One phenylalanine stands out on this target: a large aromatic side chain at a helix end, beside a greasy patch built from helices and a strand. The target is a TrmH family RNA methyltransferase from Caulobacteraceae, possibly only one domain of it. The binder is a nanobody, numbered sequentially along its chain.

Target sequence: MSDFAPPVVILDKPQLAENIGAVARVMANFGLVDLRLVAPRDGWPQDRAWASASGADWVLDDLRVFDSVAEAVSDLE
Starting nanobody, the first template: QVQLQESGGGLVQAGDSLRLSCAASGRIDDETIMGWFRQAPGKEREFVAASFLKDYIADSVKGRFTISRNNAKNTVYLQMNSLKPEDTAVYYCVAIEVEKRPARRLLRVHPYWGQGTQVTVSS

Co-folded model of the target and the binder:
């Protein structure tokens, strides 16, 4: 059975804001929209992430932050 | 866990071509997104190209740059043609390791960066 909903992307314990932005940029290239951060080491938001996302700001604008992977995937089947 | 090493940068003149290589020294499989970002002095790091299921090239370099990869050698390449002074930057290879959980519609990602290689295009 095909799953037509785009998958959710989890980024676990990111530190560099540029990593978060780069992931968002790549997600936008592949039509992925739901980014979740687990325990980002320097917290969130980080202004530098938007710079590296370049044209994928909406991914960063809507992302969610969680304390654990278990919480981040709690709404997934 | 993936270590990346870029090579092929250098000083060239406008109109020249360069080919950058990025070799990975860890486990890389067909579920890894390989790509390139660049950072000019005083500017933010920006997307250049990525290769996964298909290739994506930034609009600013479309038609001039192409990306390719050799999974057997864990290597990605950036072919840069018709170089312009505005292409001057440090070019960073990125590997985004993807763990798929299809039953949960989940991708866990782990980005890794190389140290960068300098490309300088003189006018």
């Amino acid at each position: 059975m095909s799953d037509f909903a785009p998958p959710v992307v989890i980024l676990d314990k990111p530190q560099l804001a540029e990593n978060i932005g780069a992931v968002a940029r790549v997600m936008a290239n592949f039509g992925l929209v739901d980014l979740r951060l687990v325990a980002p080491r320097d917290g969130w938001p980080q202004d530098r992430a938007w710079a590296s996302a370049s044209g994928a700001d909406w991914v960063l604008d809507d992302l969610r932050v969680f304390d654990s992977v278990a919480e981040a995937v709690s709404d997934l089947e | 866990q993936v270590q990346l090493q870029e090579s092929g940068g250098g000083l060239v003149q406008a109109g020249d071509s360069l080919r950058l290589s990025c070799a990975a020294s860890g486990r890389i499989d067909d579920e890894t997104i390989m790509g390139w970002f660049r950072q000019a002095p005083g500017k933010e790091r920006e997307f250049v190209a990525a290769s996964f299921l298909k290739d994506y090239i930034a609009d600013s370099v479309k038609g001039r740059f192409t990306i390719s990869r050799n999974n057997a050698k864990n290597t990605v390449y950036l072919q840069m043609n018709s170089l312009k002074p505005e292409d001057t930057a440090v070019y960073y290879c990125v590997a985004i390791e993807v763990e798929k959980r299809p039953a949960r519609r989940l991708l866990r990602v782990h980005p890794y960066w190389g140290q960068g290689t300098q490309v300088t295009v003189s006018s």

That phenylalanine is the target's Phe30. In the starting model, the binder's Phe52 and Tyr56, both in CDR2, and Ile33 in CDR1 lie against it. CDR3 runs along the target strand Val8 to Asp12, pairing backbone to backbone, while its Arg108 forms a salt bridge with the target's Asp12. Everything said here about binding comes from computed structure predictions, not from experiments.

Each mutant is compared with the template, the best design so far. Try to guess each outcome before reading on.

### Mutant 1: Arg108Thr + Pro111Leu

Both changes are in CDR3. In the template, Arg108 pairs with the target's Asp12, and Pro111 touches the target's Leu11 and Asn19. This mutant is a poorer predicted binder, so the template stays. The model no longer places either new side chain dependably. Threonine carries no charge to offer Asp12, which may contribute, but the two changes cannot be separated here.

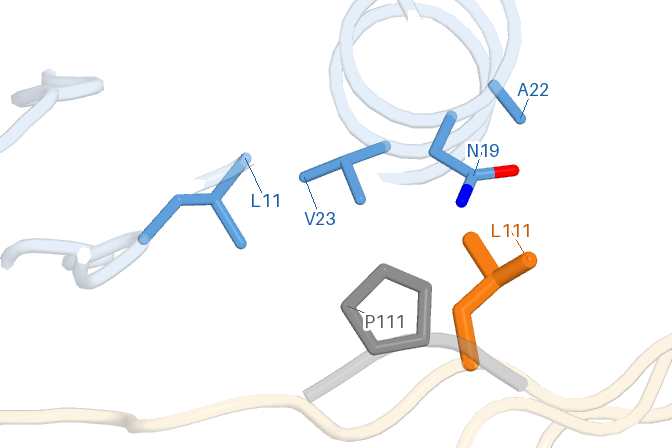
Binder change Pro111Leu, with the old side chain gray, the new one orange, and target residues Leu11, Asn19, Ala22 and Val23 blue. Here and below, any dashes link polar atoms that lie close in one sampled model; the text goes by what most predictions agree on, which may be fewer bonds.

### Mutant 2: Phe52Tyr + Arg104Lys

Phe52 in CDR2 packs against the target's Phe30. Arg104 in CDR3 makes only marginal contact with the target's Leu76 and Glu77. Predicted binding is essentially unchanged, and the template is kept. Tyr52 still covers Phe30, Lys104 stays marginal, and the binder's Trp113 gains contact with the target's Glu18. Both swaps are conservative, one keeping the aromatic ring and the other the positive charge, which probably explains the small effect.

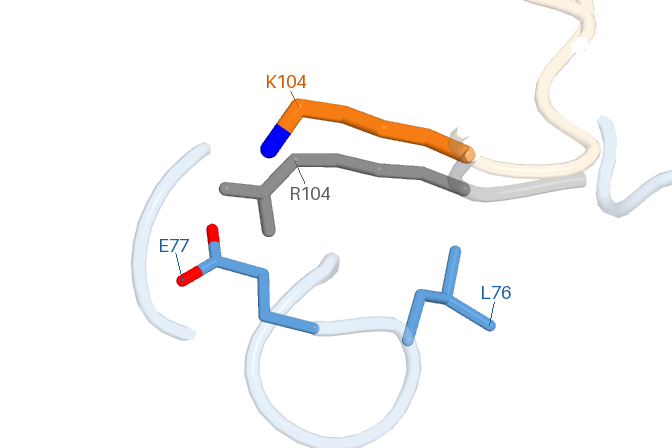
Binder change Arg104Lys near target residues Leu76 and Glu77.

### Mutant 3: Tyr56Phe + Arg101Leu

Tyr56 in CDR2 packs on the target's Asn29 and Phe30 and hydrogen-bonds to the backbone of Asn29. Arg101 in CDR3 has no steady target contact. This mutant comes out ahead in the prediction and becomes the template. Phe56 keeps the packing but loses the hydrogen bond, Leu101 still touches nothing steadily, and the binder's Leu106 gains contact with the target's Val8. The contacts do not clearly explain the gain, nor show which change matters.

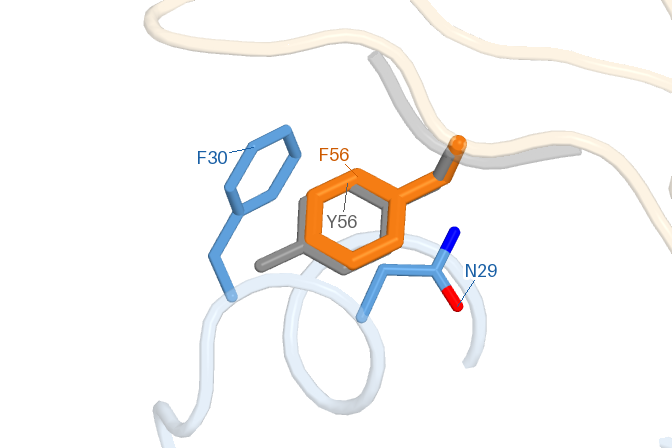
Binder change Tyr56Phe beside target residues Asn29 and Phe30.

### Mutant 4: Phe56Tyr + Arg105Trp

The first change restores the tyrosine that packs on the target's Asn29 and Phe30. The second replaces Arg105 in CDR3, which packs on the target's Ala5, hydrogen-bonds to the backbone of Pro6, and pairs through its own backbone with Val8. The pair is predicted to impair binding, and the template stands. Tyr56 regains its bond to Asn29's backbone, but Trp105 keeps only the backbone pairing. Losing arginine's side-chain contacts is a likely cause.

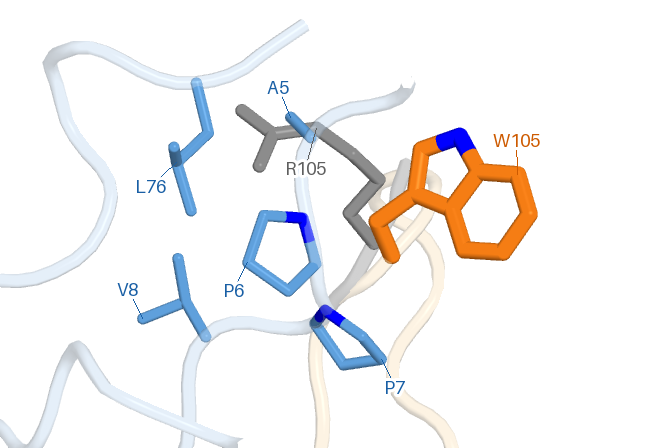
Binder change Arg105Trp near target residues Ala5, Pro6, Pro7, Val8 and Leu76.

### Mutant 5: Lys54Arg + Phe56Ala

Both positions are in CDR2. Lys54 only grazes the target's Phe30, while Phe56 packs on Asn29 and Phe30. Predicted binding is stronger, and both changes enter the template. Arg54 now packs on Phe30 and hydrogen-bonds to Asn29's backbone, and even the small Ala56 still touches both residues. Arginine's longer, more polar side chain may be what helps, though the alanine could contribute too.

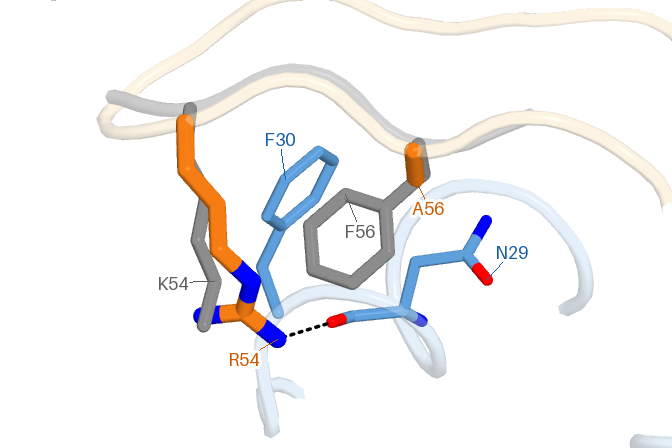
Binder changes Phe56Ala and Lys54Arg around target residues Asn29 and Phe30.

### Mutant 6: Ile96Leu + Leu106Ile

These CDR3 changes swap greasy side chains of equal size. Ile96 packs on the target's Val23 and Val26; Leu106 packs on Val8, Ile10 and Val73. The mutant falls behind in the prediction, leaving the template as it was. Leu96 keeps only Val26, and Ile106 keeps Val73, adds Leu76, and loses Val8 and Ile10. Since greasiness barely changes, side-chain shape is the likelier issue, at one position or both.

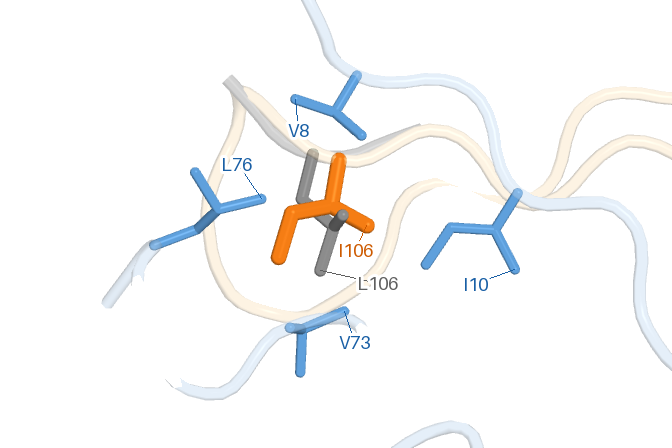
Binder change Leu106Ile among target residues Val8, Ile10, Val73 and Leu76.

### Mutant 7: Pro111Leu

This change is made alone. In the current template, Pro111, near the end of CDR3, packs on the target's Leu11 and Val23. The mutant is a better predicted binder and becomes the template. Leu111 reaches Asn19, Ala22 and Val23, and the binder's Glu44 gains a salt bridge with the target's Arg48. A larger, flexible greasy side chain probably suits this patch. The same change sat in mutant 1, so the loss of Arg108 may have done the harm there, though the template has also changed.

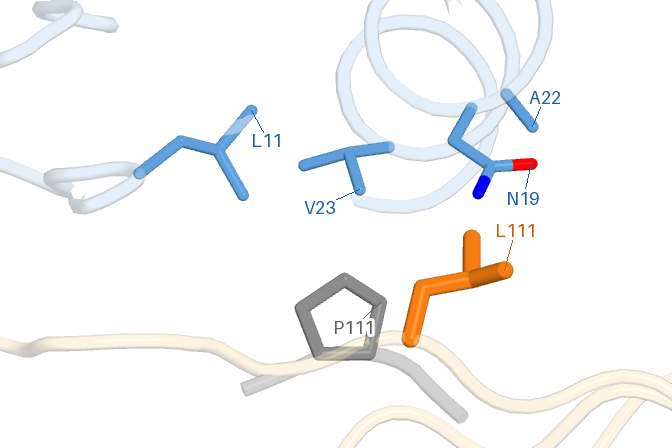
Binder change Pro111Leu near target residues Leu11, Asn19, Ala22 and Val23.

### Mutant 8: Leu107Thr + Leu111Phe

Leu107 in CDR3 packs on the target's Pro7 and Leu32, and its backbone pairs with Val8 and Ile10. Leu111 packs on Asn19, Ala22 and Val23. Predicted binding is much weaker, so the template remains. Neither new side chain has a reliable position in the model. Threonine is smaller and more polar than leucine, and phenylalanine is bulkier; either mismatch could be at fault.

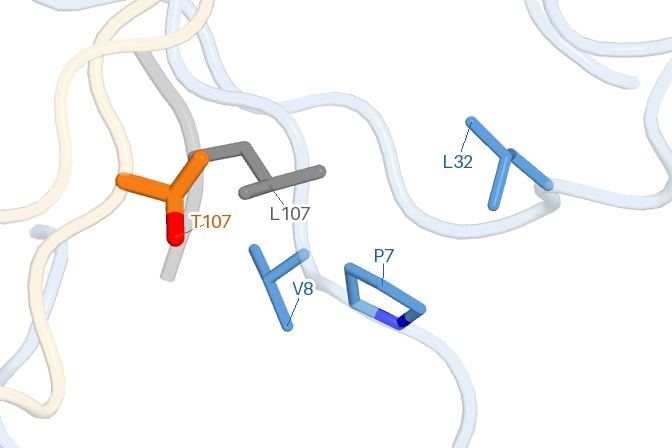
Binder change Leu107Thr near target residues Pro7, Val8 and Leu32.

### Mutant 9: Ala56Thr + Arg108Tyr

Ala56 in CDR2 touches the target's Asn29 and Phe30. Arg108 in CDR3 packs on Ile10 and holds its salt bridge with Asp12. Together the changes are predicted to impair binding severely, and the template is retained. Again the model settles on no dependable contacts for the new residues. Tyrosine lacks the positive charge that pairs with Asp12, a plausible part of the loss.

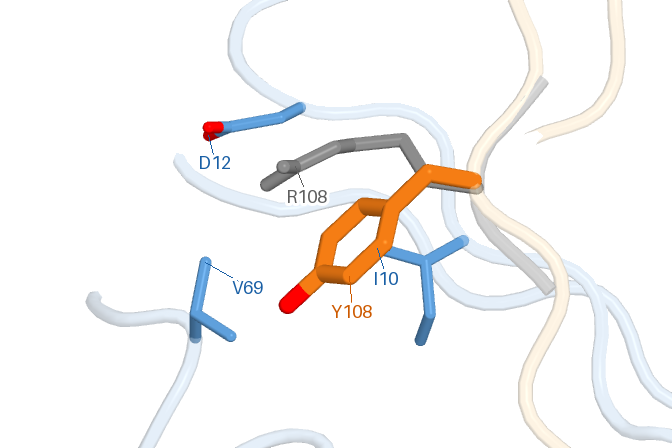
Binder change Arg108Tyr near target residues Ile10, Asp12 and Val69.

### Mutant 10: Leu107Val + Arg108Phe

These neighbors in CDR3 do different jobs: Leu107 packs on the target's Pro7 and Leu32, while Arg108 packs on Ile10 and pairs with Asp12. The mutant comes out far behind in the prediction, and the template holds. Val107 keeps its backbone pairing and packs on Pro7 and Val9. Phe108 packs on Ile10 and Val69, but the salt bridge is gone. Greasy contact apparently does not make up for the lost charge pair, although Val107 may share the blame.

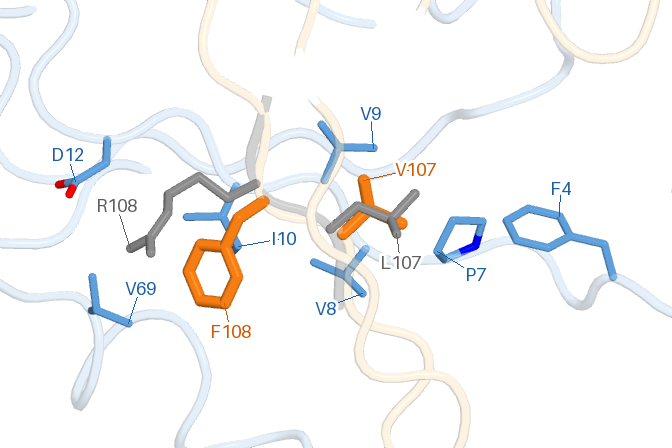
Binder changes Leu107Val and Arg108Phe among target residues Phe4, Pro7, Val8, Val9, Ile10, Asp12 and Val69.

### Mutant 11: Arg105Pro + Leu107Ile

Arg105 packs on the target's Ala5 and hydrogen-bonds to Pro6's backbone; Leu107 packs on Pro7 and Leu32. Both also pair through their backbones with the target strand. This is a poorer predicted binder, and the template is unchanged. The backbone pairing survives, but Pro105 packs only on Pro7, and Ile107 trades Leu32 for Val9. Proline's side chain cannot hydrogen-bond as arginine's does, a likely part of the cost.

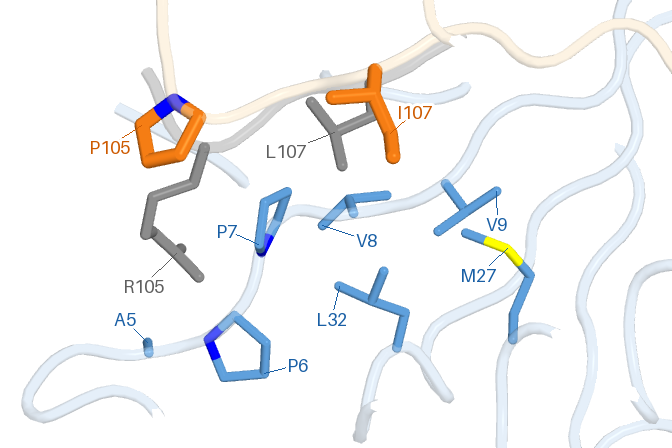
Binder changes Leu107Ile and Arg105Pro near target residues Ala5, Pro6, Pro7, Val8, Val9, Met27 and Leu32.

### Mutant 12: Ala58Asp + Arg108Ile

Ala58 in CDR2 has no steady target contact, while Arg108 carries the salt bridge with the target's Asp12. Predicted binding is far weaker, and the template stays in place. Asp58 does form a new salt bridge with the target's Arg25, and Ile108 packs on Val9 and Leu11, with its backbone pairing to Ile10. The new charge pair evidently does not rescue the mutant; losing the one at Asp12 may be the larger cost.

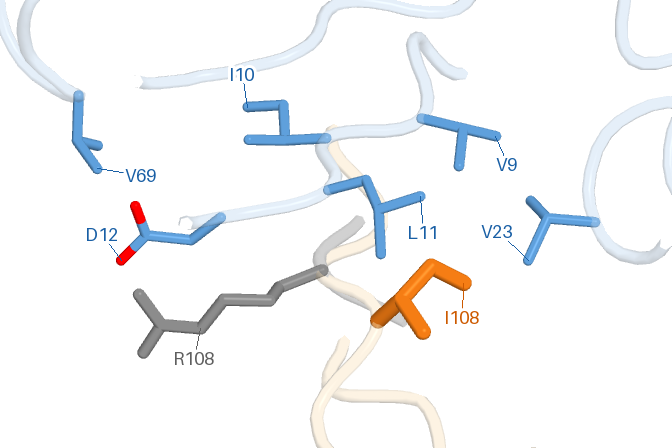
Binder change Arg108Ile among target residues Val9, Ile10, Leu11, Asp12, Val23 and Val69.

### Mutant 13: Ala103Thr + Leu106Thr

Both changes put threonine into CDR3. Ala103 has no steady target contact; Leu106 packs on the target's Val8, Ile10, Val73 and Leu76. The pair is predicted to improve binding and becomes the template. Thr103 now touches Val73 and Leu76, Thr106 keeps Ile10 and Val73, and the binder's Arg105 gains a hydrogen bond to Ala5's backbone. Perhaps Thr103 takes over some of Leu106's packing, but the separate effects are unknown.

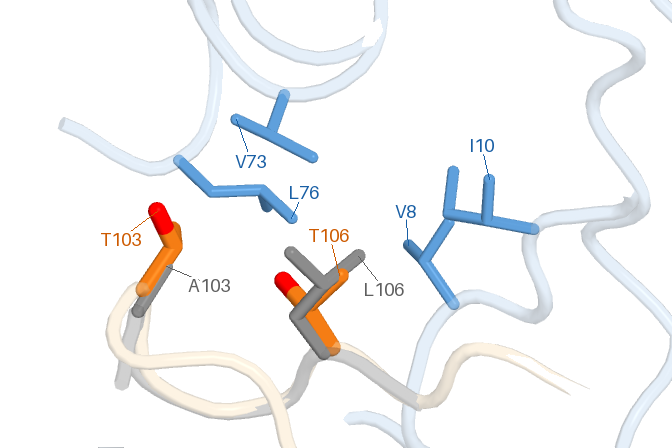
Binder changes Leu106Thr and Ala103Thr near target residues Val8, Ile10, Val73 and Leu76.

### Mutant 14: Ala50Leu + Leu101Ile

Ala50 in CDR2 packs on the target's Phe30, and Leu101 in CDR3 only brushes Val69. The mutant is a much poorer predicted binder, so the template is kept. Leu50 gains Val26 and Asn29 while holding Phe30, but the binder's Ile33 loses Met27, Phe47 loses Val26, and Ala56 loses Phe30. Ile101 has no steady contact. The bulkier Leu50 may be crowding its neighbors.

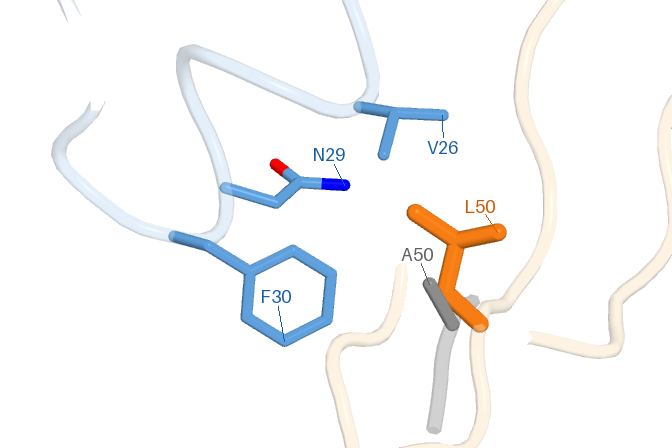
Binder change Ala50Leu near target residues Val26, Asn29 and Phe30.

### Mutant 15: Ala56His + Arg105Val

Ala56 touches the target's Asn29 and Phe30. Arg105 packs on Ala5, hydrogen-bonds to the backbones of Ala5 and Pro6, and pairs by its own backbone with Val8. The prediction puts this mutant far behind the template, which stands. His56 adds a hydrogen bond to Asn29's backbone, while Val105 keeps the Val8 pairing and packs on Pro7. Valine's side chain cannot hydrogen-bond, so losing arginine's polar contacts probably hurts.

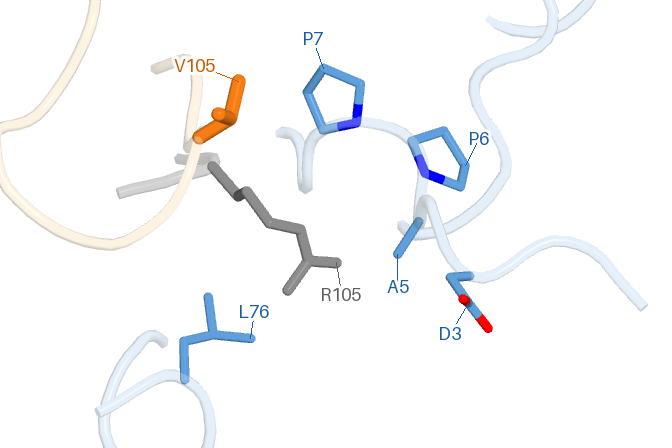
Binder change Arg105Val near target residues Asp3, Ala5, Pro6, Pro7 and Leu76.

### Mutant 16: Phe52Met + Arg54Lys

Both CDR2 residues pack on the target's Phe30, and Arg54 also hydrogen-bonds to Asn29's backbone. Predicted binding is much weaker, and the template does not change. Met52 and Lys54 still touch Phe30, but the hydrogen bond disappears. Losing that bond, an aromatic ring, or both may explain the drop.

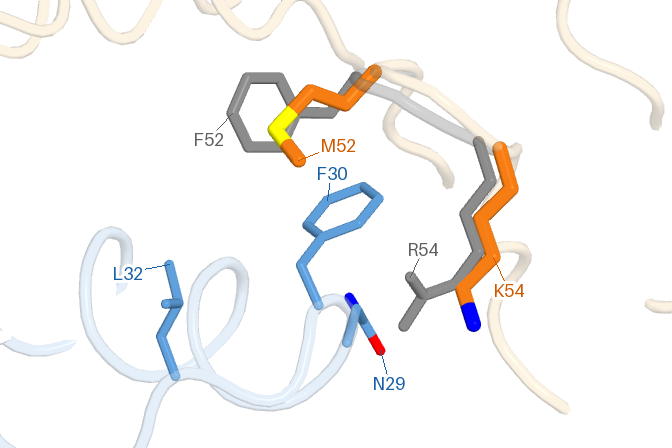
Binder changes Arg54Lys and Phe52Met around target residues Asn29, Phe30 and Leu32.

### Mutant 17: Phe52Val + Leu101Met

Phe52 packs on the target's Phe30; Leu101 only brushes Val69. This mutant is predicted to bind far less well, and the template is not replaced. Val52 still touches Phe30 and Met101 gains Ile10, yet Arg54 loses its hydrogen bond to Asn29's backbone and Ile96 loses Val23. Valine is smaller than phenylalanine and not aromatic, which may weaken the cover over Phe30.

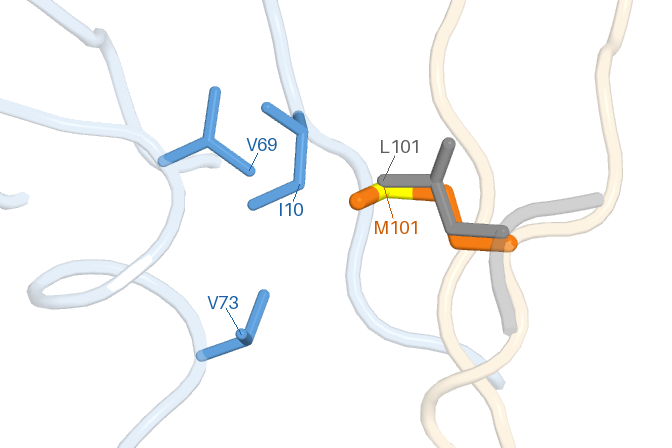
Binder change Leu101Met near target residues Ile10, Val69 and Val73.

### The best design and its lessons

The best design is mutant 13, a far better predicted binder than the starting nanobody. It carries Lys54Arg, Tyr56Ala, Arg101Leu, Ala103Thr, Leu106Thr and Pro111Leu.

Final sequence: QVQLQESGGGLVQAGDSLRLSCAASGRIDDETIMGWFRQAPGKEREFVAASFLRDAIADSVKGRFTISRNNAKNTVYLQMNSLKPEDTAVYYCVAIEVEKLPTRRTLRVHLYWGQGTQVTVSS

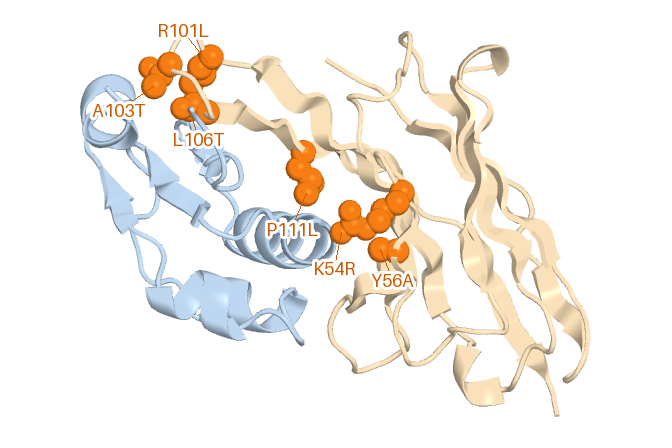
The whole final complex, with the target pale blue, the binder pale orange, and side chains that differ from the start shown as orange spheres.

What does this target want from a binder? Around the target's Phe30, the predictions favor an aromatic residue at 52: tyrosine does about as well as phenylalanine, while methionine and valine appear only in much weaker mutants. They also favor arginine at 54 and small alanines at 50 and 56. Larger residues at 56 can add a hydrogen bond to Asn29, but that alone does not ensure a better result.

In CDR3, keep arginine at 108, facing the target's Asp12. Threonine, tyrosine, phenylalanine and isoleucine all accompany losses. Keep arginine at 105 too, for the backbones of Ala5 and Pro6; tryptophan, proline and valine all accompany losses. Leucine is favored at 107 over threonine, valine and isoleucine. Every one of these replacements came with a second change, so the evidence is consistent rather than conclusive.

Leucine at 111 has the clearest support, because it was tested alone; phenylalanine there appears only in a failed pair. Threonines at 103 and 106 are favored together. Avoid assuming that more grease, more bulk or one new salt bridge will help: the predictions favor keeping the charge pair at Asp12, the polar contacts to the target's backbone, and a close fit around Phe30.